# Redesigning a nanobody against transcription factor E

The target is the HTH TFE/IIEalpha-type domain of transcription factor E from Pyrobaculum arsenaticum.

Target sequence: MKDAYLYVVEKSVAWEFDSPEYGRLARKIVELLYERKEDLTDDRIAILLNISTAETRRILQYLMKLNLIGVRKKTTEDYRIEYAWYVDDEIIR

Starting nanobody, numbered sequentially along the chain: EVQLVESGGGLVQPGGSLRLSCAASGFTSSIYATGWFRQAPGQEREFVALIFYRGGSTDYSDSARGRFTISRDNAKNTVYLQMNSLKPEDTGVYFCAALARGLNPDSLSSLYWGQGTQVTVSS

Here is the predicted structure of the unmutated complex.
């Protein structure tokens, strides 16, 4: 993952929420999504990073507003709707 | 076509100053931020400075803070890096990068890079 993308994600979130901690969490979220190469739900991300789902959602929604992160709507086999988040090589360059 | 062109690099003695320019053309959508990154031979690109277009907030690397100033001229679609008190360790190729949203609302934002401008600080 390019260091430039990670830095922009971190600083954008830190500035928006006036929180260096939120910036660091945002960086960890996008690193996780990129490293895993799989789409993850917000509560799964929260569990893996040991943070609250509320913090995770705030960061994800802001990154989506700036098109820095992707989201896919999926219908599960039991017909529930699930949103899963991703980062791929297109977003980095 | 979206294009960033850096200029203003050159050879300068330690303690000198340079002003880099990053001219953006072909942008018809929103740019969220523009930054400067540099790369010395055999090293990865490192962050230097960033300016957010919303609110005008800026950020700097530790090595740049106090010596470099990033600024923006909306009328010219140009971002500048004023570099003062230059040191030999500032030597490298300086790239500007702009974070911009595509026109399609389903498209992800991208970083657009210039080709770079060489800065050499040497006696």

Every structure and binding outcome here is a computed prediction rather than a measurement.

## Arg101Ala and Leu108Pro

What do Arg101Ala and Leu108Pro do in the binder's CDR3 loop? They are predicted to be neutral, leaving the design as poor as before. Neither version has a reliable placement on the target, so there are no contacts to compare. The starting design remains the running best.

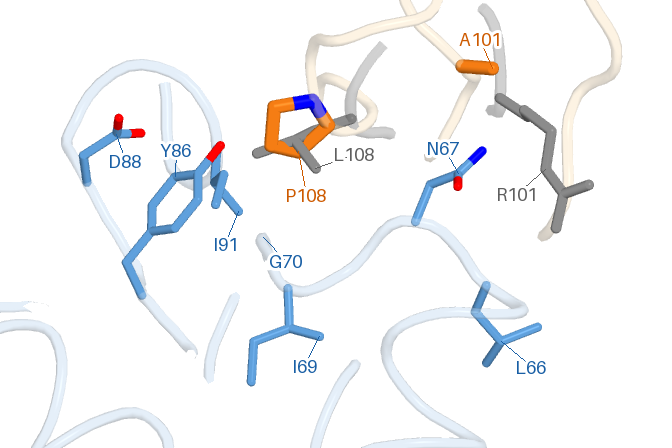
Arg101Ala and Leu108Pro, with old side chains in gray, new ones in orange, and target residues including Leu66, Asn67 and Ile91 in blue. Throughout, dashed lines are the polar contacts of just the one model drawn; the text counts only contacts that most of the models share.

## Ala33Leu and Ser110Gly

How about Ala33Leu in CDR1 with Ser110Gly in CDR3? This pair is predicted to be strongly beneficial and becomes the running best.

The binder now adopts a definite position. Its Leu33 grazes target Ser12, while its Gly110 forms backbone-to-backbone hydrogen bonds with target Leu66 and Asn67, where a helix gives way to a loop. Small, flexible glycine may let the backbones approach, though neither swap is tested alone.

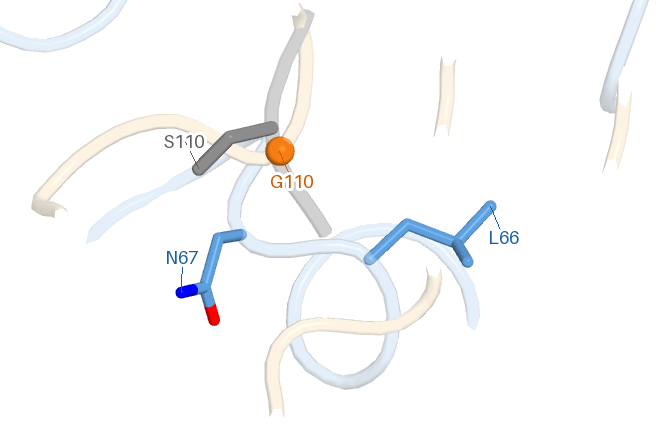
Ser110Gly beside target Leu66 and Asn67, with the old binder overlaid on the new pose.

## Tyr32Met

Does Tyr32Met in CDR1 make a difference? The prediction is neutral, and the running best stands.

Binder Tyr32 only brushes target Glu16 and Tyr62, whereas methionine rests against target Tyr62 and Leu66. Changes elsewhere may cancel that gain: binder Asp59 loses its hydrogen bond to target Tyr7, and binder Arg101 nears the similarly positive target Lys65.

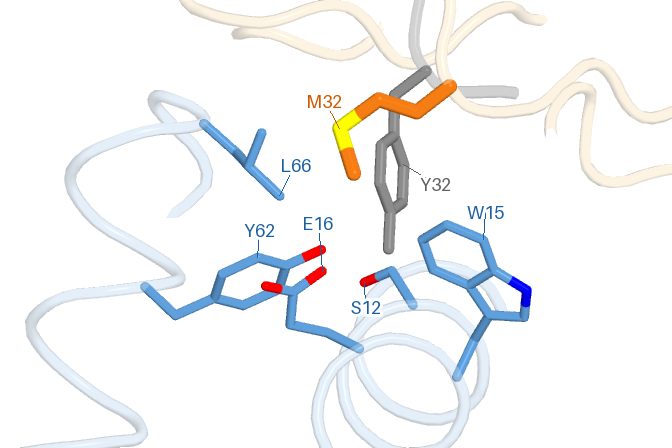
Tyr32Met with target residues including Glu16, Tyr62 and Leu66.

## Gly102Asn, Leu108His and Ser109Arg

What follows from Gly102Asn, Leu108His and Ser109Arg in CDR3? Together they are predicted to be slightly deleterious and are not kept.

Binder Asn102 skims target Lys65 and Asn67 as glycine does, and His108 gives up leucine's packing against target Glu90. Binder Arg109 trades serine's hydrogen bond with the target Ile91 backbone for contact with target Arg93. Repulsion between the arginines may contribute.

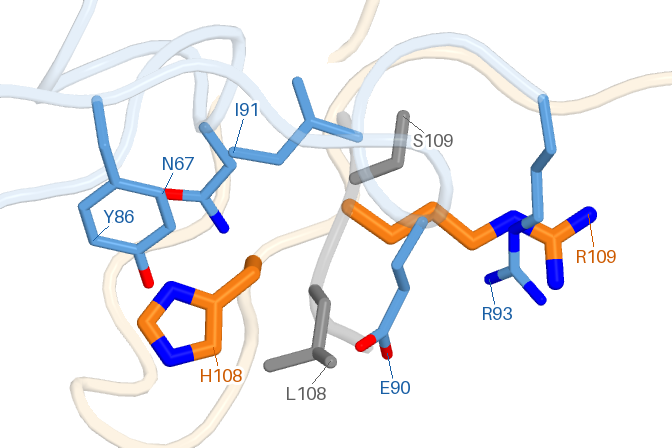
Leu108His and Ser109Arg with target residues including Glu90, Ile91 and Arg93.

## Thr34Met

Does Thr34Met in CDR1 matter? It is predicted to be neutral, so threonine stays. Neither side chain makes lasting contact with the target, which probably explains the indifference, although some packing disappears elsewhere.

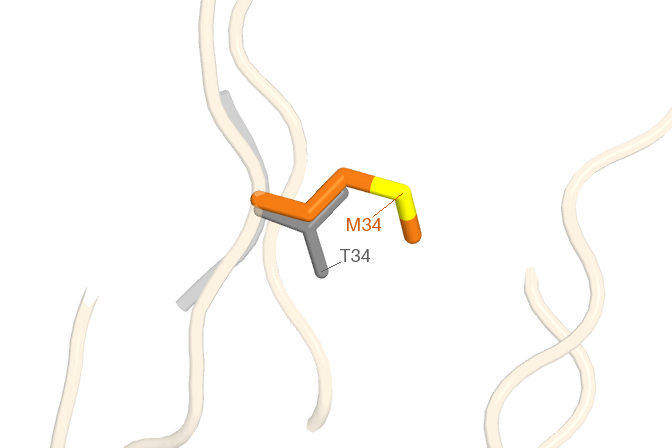
Thr34Met, with no target residue near enough to draw.

## Arg101Asp, Gly102Arg and Leu103Val

How does CDR3 take Arg101Asp, Gly102Arg and Leu103Val? The predicted effect is deleterious, leaving the running best unchanged.

Binder Arg101 lightly touches target Lys65 and Leu66. After the swaps, binder Asp101 makes a backbone hydrogen bond to target Asn67, binder Val103 gains contact with the same residue, and binder Arg102 finds no steady partner. Binder Leu50 loses its packing against target Lys11, but these mixed changes do not identify a cause.

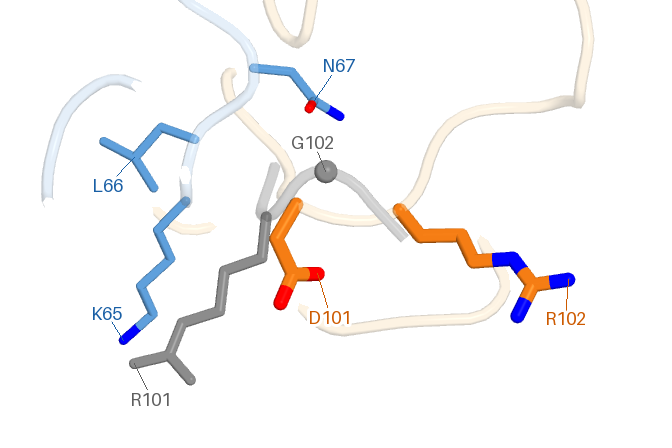
Arg101Asp and Gly102Arg with target Lys65, Leu66 and Asn67.

## Gly102Arg

What does Gly102Arg do alone? It comes out neutral in the prediction and is not adopted.

Arginine lies against target Asn67 and hydrogen bonds to it, where glycine makes only glancing contact. Perhaps offsetting this, binder Asp59 loses its bond to target Tyr7, and binder Leu111 its packing with target Val8. Suspicion for the previous trial shifts toward the other swaps or their combination.

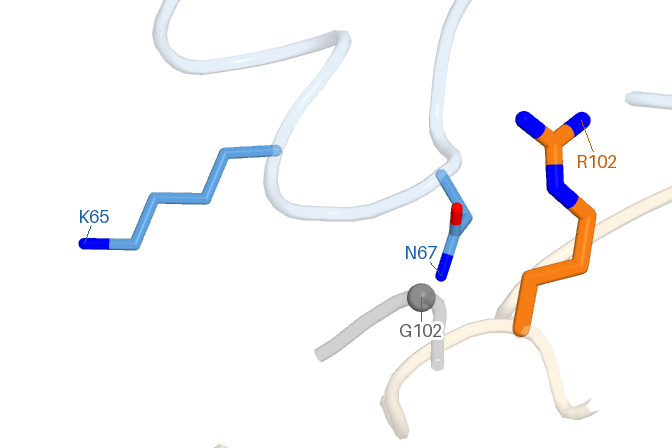
Gly102Arg with target Lys65 and Asn67.

## Leu108Tyr and Ser109Gly

Where do Leu108Tyr and Ser109Gly in CDR3 lead? They are predicted to be deleterious, and both are dropped.

Binder Tyr108 meets target Glu90 just as leucine does. Binder Gly109 bonds to the backbones of target Asn67 and Ile91 but lacks serine's packing against the latter. Elsewhere, binder Arg54 approaches target Lys65 and binder Asp59 loses its bond to target Tyr7, costs that may outweigh the new hydrogen bonds.

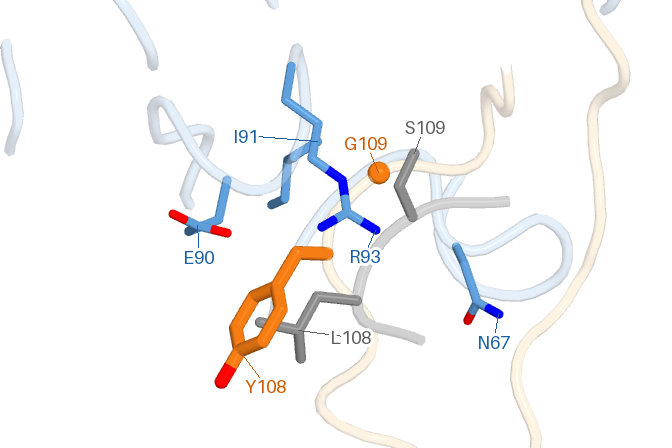
Leu108Tyr and Ser109Gly with target Asn67, Glu90, Ile91 and Arg93.

## Tyr32Met and Phe52Met

What if Tyr32Met is joined by Phe52Met in CDR2? A deleterious effect is predicted, so the running best holds.

Binder Met32 reaches target Trp15, Tyr62 and Leu66. Binder Phe52 spans target Ser12 and Trp15, however, and methionine keeps only the tryptophan. Since Tyr32Met alone is neutral, methionine seems a poor fit at position 52 in this setting.

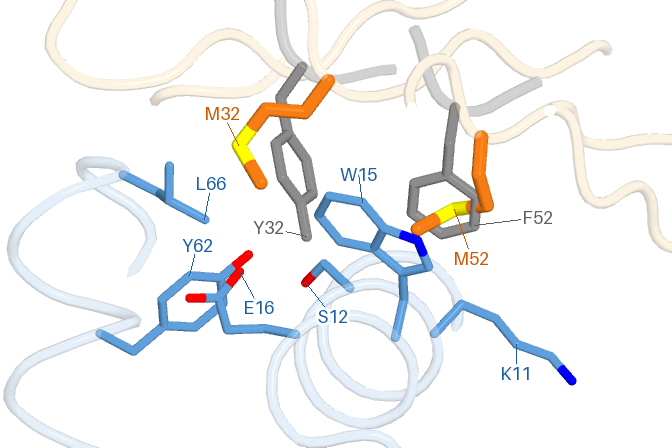
Tyr32Met and Phe52Met with target residues including Ser12, Trp15, Tyr62 and Leu66.

## Thr34Met, Arg101Asp and Gly102Arg

How do Thr34Met, Arg101Asp and Gly102Arg fare together? The combination is predicted to be deleterious and is set aside.

Binder Met34 stays off the target, Asp101 grazes target Lys65 and Leu66 as arginine does, and binder Arg102 gains a backbone bond with target Lys65. Binder Asp59 and Ser109 lose their hydrogen bonds to target Tyr7 and Ile91, respectively. Arg101Asp is the likeliest culprit because its companions are individually neutral, though a joint effect remains possible.

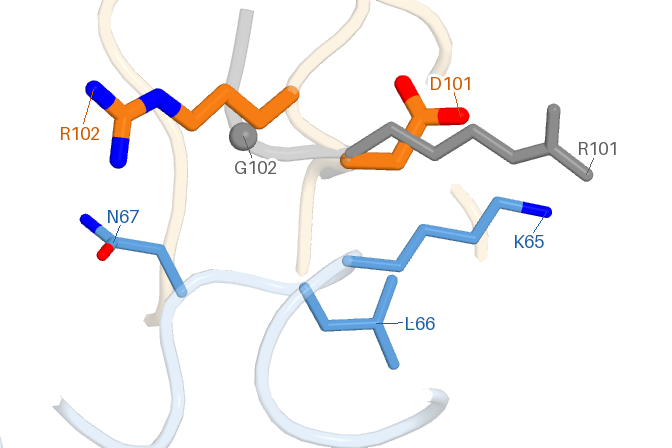
Arg101Asp and Gly102Arg alongside target Lys65, Leu66 and Asn67.

## Tyr32Leu, Thr34Ser and Leu108Gly

What comes of Tyr32Leu and Thr34Ser in CDR1 with Leu108Gly in CDR3? The set is predicted to be slightly beneficial and becomes the running best.

Binder Leu32 replaces tyrosine's faint contacts with hydrophobic packing against target Leu66, while binder Ser34 has no steady partner. Binder Gly108 exchanges packing against target Glu90 for a backbone hydrogen bond to target Asn67, as binder Gly110 loses its own bond there. These trades may explain the small gain, which cannot be assigned to one swap.

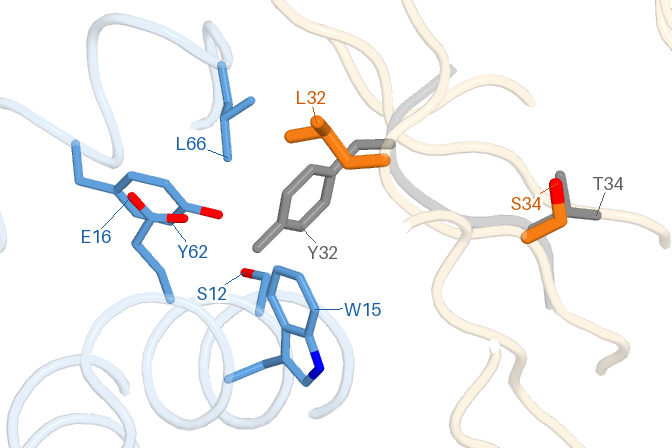
Tyr32Leu and Thr34Ser with target residues including Trp15, Tyr62 and Leu66.

## Arg101Phe

What happens with Arg101Phe in CDR3? The swap is predicted to be beneficial and joins the running best.

Binder Arg101 holds a positive charge near target Lys65. Phenylalanine instead nestles against target Lys65 and Leu66, plausibly removing repulsion while giving their hydrocarbon portions a nonpolar partner. Binder Leu32 also gains contact with target Trp15.

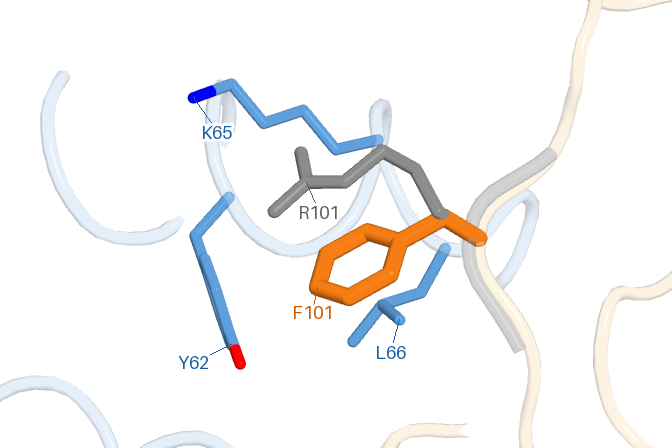
Arg101Phe with target Tyr62, Lys65 and Leu66.

## Ala100Ile

And Ala100Ile, next door in CDR3? The prediction is deleterious, so the running best keeps alanine.

Either side chain scarcely reaches target Leu66, so local contacts do not explain the result. The effect may be indirect: binder Leu32, Leu50 and Phe52 lose packing with target Trp15, Tyr7 and Ser12, respectively, although binder Arg54 gains a salt bridge to target Glu16.

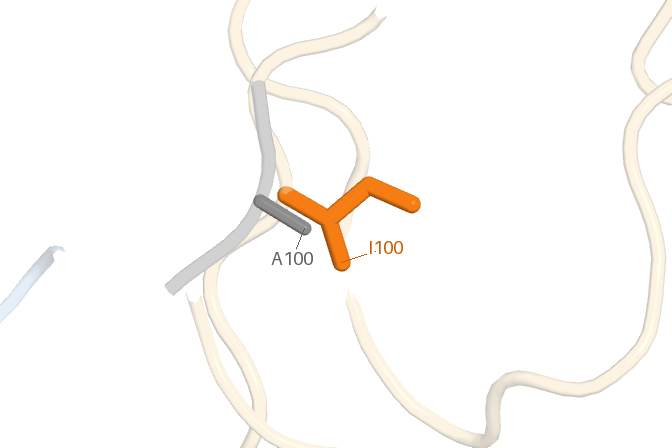
Ala100Ile, with no target residue close enough to show.

## Leu99Tyr

How does the design respond to Leu99Tyr in CDR3? This swap is predicted to be strongly deleterious and is discarded.

Binder Leu99 sits against a hydrophobic cluster of target Val8, Leu66 and Leu68. With tyrosine, the binder no longer has a dependable placement. The larger ring and its polar hydroxyl probably cannot fit where leucine does.

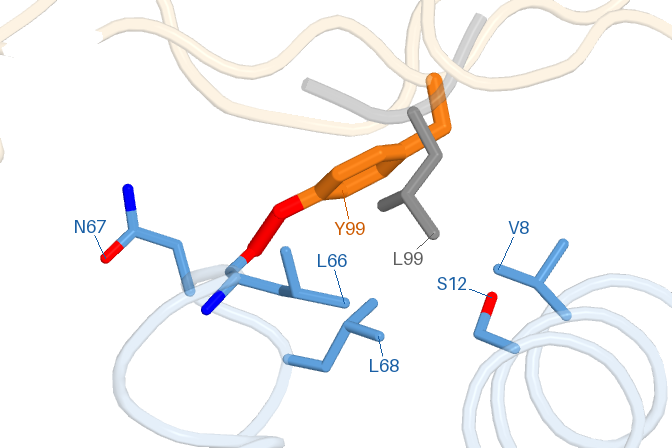
Leu99Tyr with target residues including Val8, Leu66 and Leu68.

## Phe52Asn, Ala100Ile and Gly102Asn

What about Phe52Asn in CDR2 with Ala100Ile and Gly102Asn in CDR3? Together they are predicted to be beneficial, giving a new running best.

Binder Asn52 keeps contact with target Trp15 but not Ser12. Binder Ile100 still only brushes target Leu66, and binder Asn102 loses glycine's backbone bond to target Lys65. These local changes do not explain the gain. It may come from repacking, as binder Leu33 settles against target Ser12 and Trp15, and binder Phe37 against target Val8. No single swap earns the credit, but Ala100Ile shows that a swap unfavorable alone can belong to a favorable set.

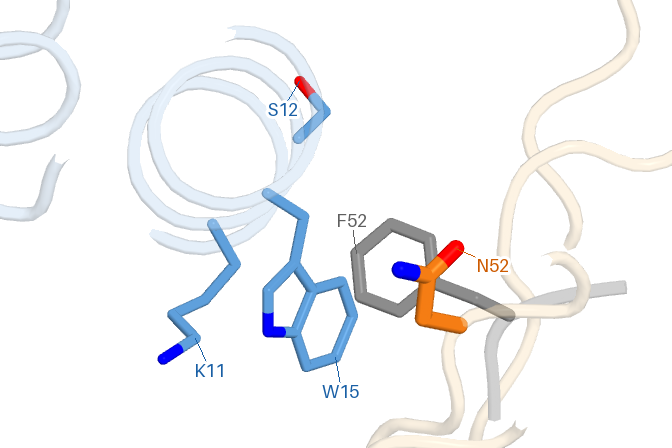
Phe52Asn with target Lys11, Ser12 and Trp15.

## The resulting design

The overall best carries Tyr32Leu, Ala33Leu, Thr34Ser, Phe52Asn, Ala100Ile, Arg101Phe, Gly102Asn, Leu108Gly and Ser110Gly. It is predicted to be far better than the start, with a confidently modelled interface.

Final sequence: EVQLVESGGGLVQPGGSLRLSCAASGFTSSILLSGWFRQAPGQEREFVALINYRGGSTDYSDSARGRFTISRDNAKNTVYLQMNSLKPEDTGVYFCAALIFNLNPDSGSGLYWGQGTQVTVSS

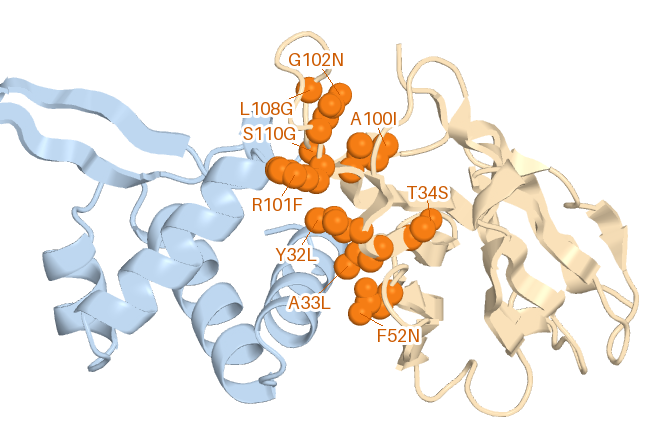
The whole final complex, with the target pale blue, the binder pale orange and side chains that differ from the start as orange spheres.

## What this target wants from a binder

The predictions favor nonpolar cover around target Leu66. Binder Leu99 meets target Leu66 and Leu68, supported by binder Leu32 and by an uncharged ring at binder position 101 against target Lys65. Small residues at binder positions 108 to 110 appear to suit backbone hydrogen bonding with target Asn67, supplied in the final design by binder Ser109.

Along the target helix from Ala4 to Glu16, the modelled packing comes largely from binder Leu33, Leu50 and Leu111 and the framework aromatics Phe37, Phe47 and Trp113, with binder Asn52 and Ser57 against target Trp15. Complementary charges complete the surface: binder Asp59 pairs with target Lys11 and hydrogen bonds to target Tyr7, while binder Arg54 pairs with target Glu16. Most of these positions are never varied, so their support is structural only.

On the binder, the predictions argue most clearly against tyrosine at 99, and also against Ala100Ile alone. Evidence from combined swaps more tentatively disfavors aspartate at 101, methionine at 52, and arginine at 109 beside target Arg93.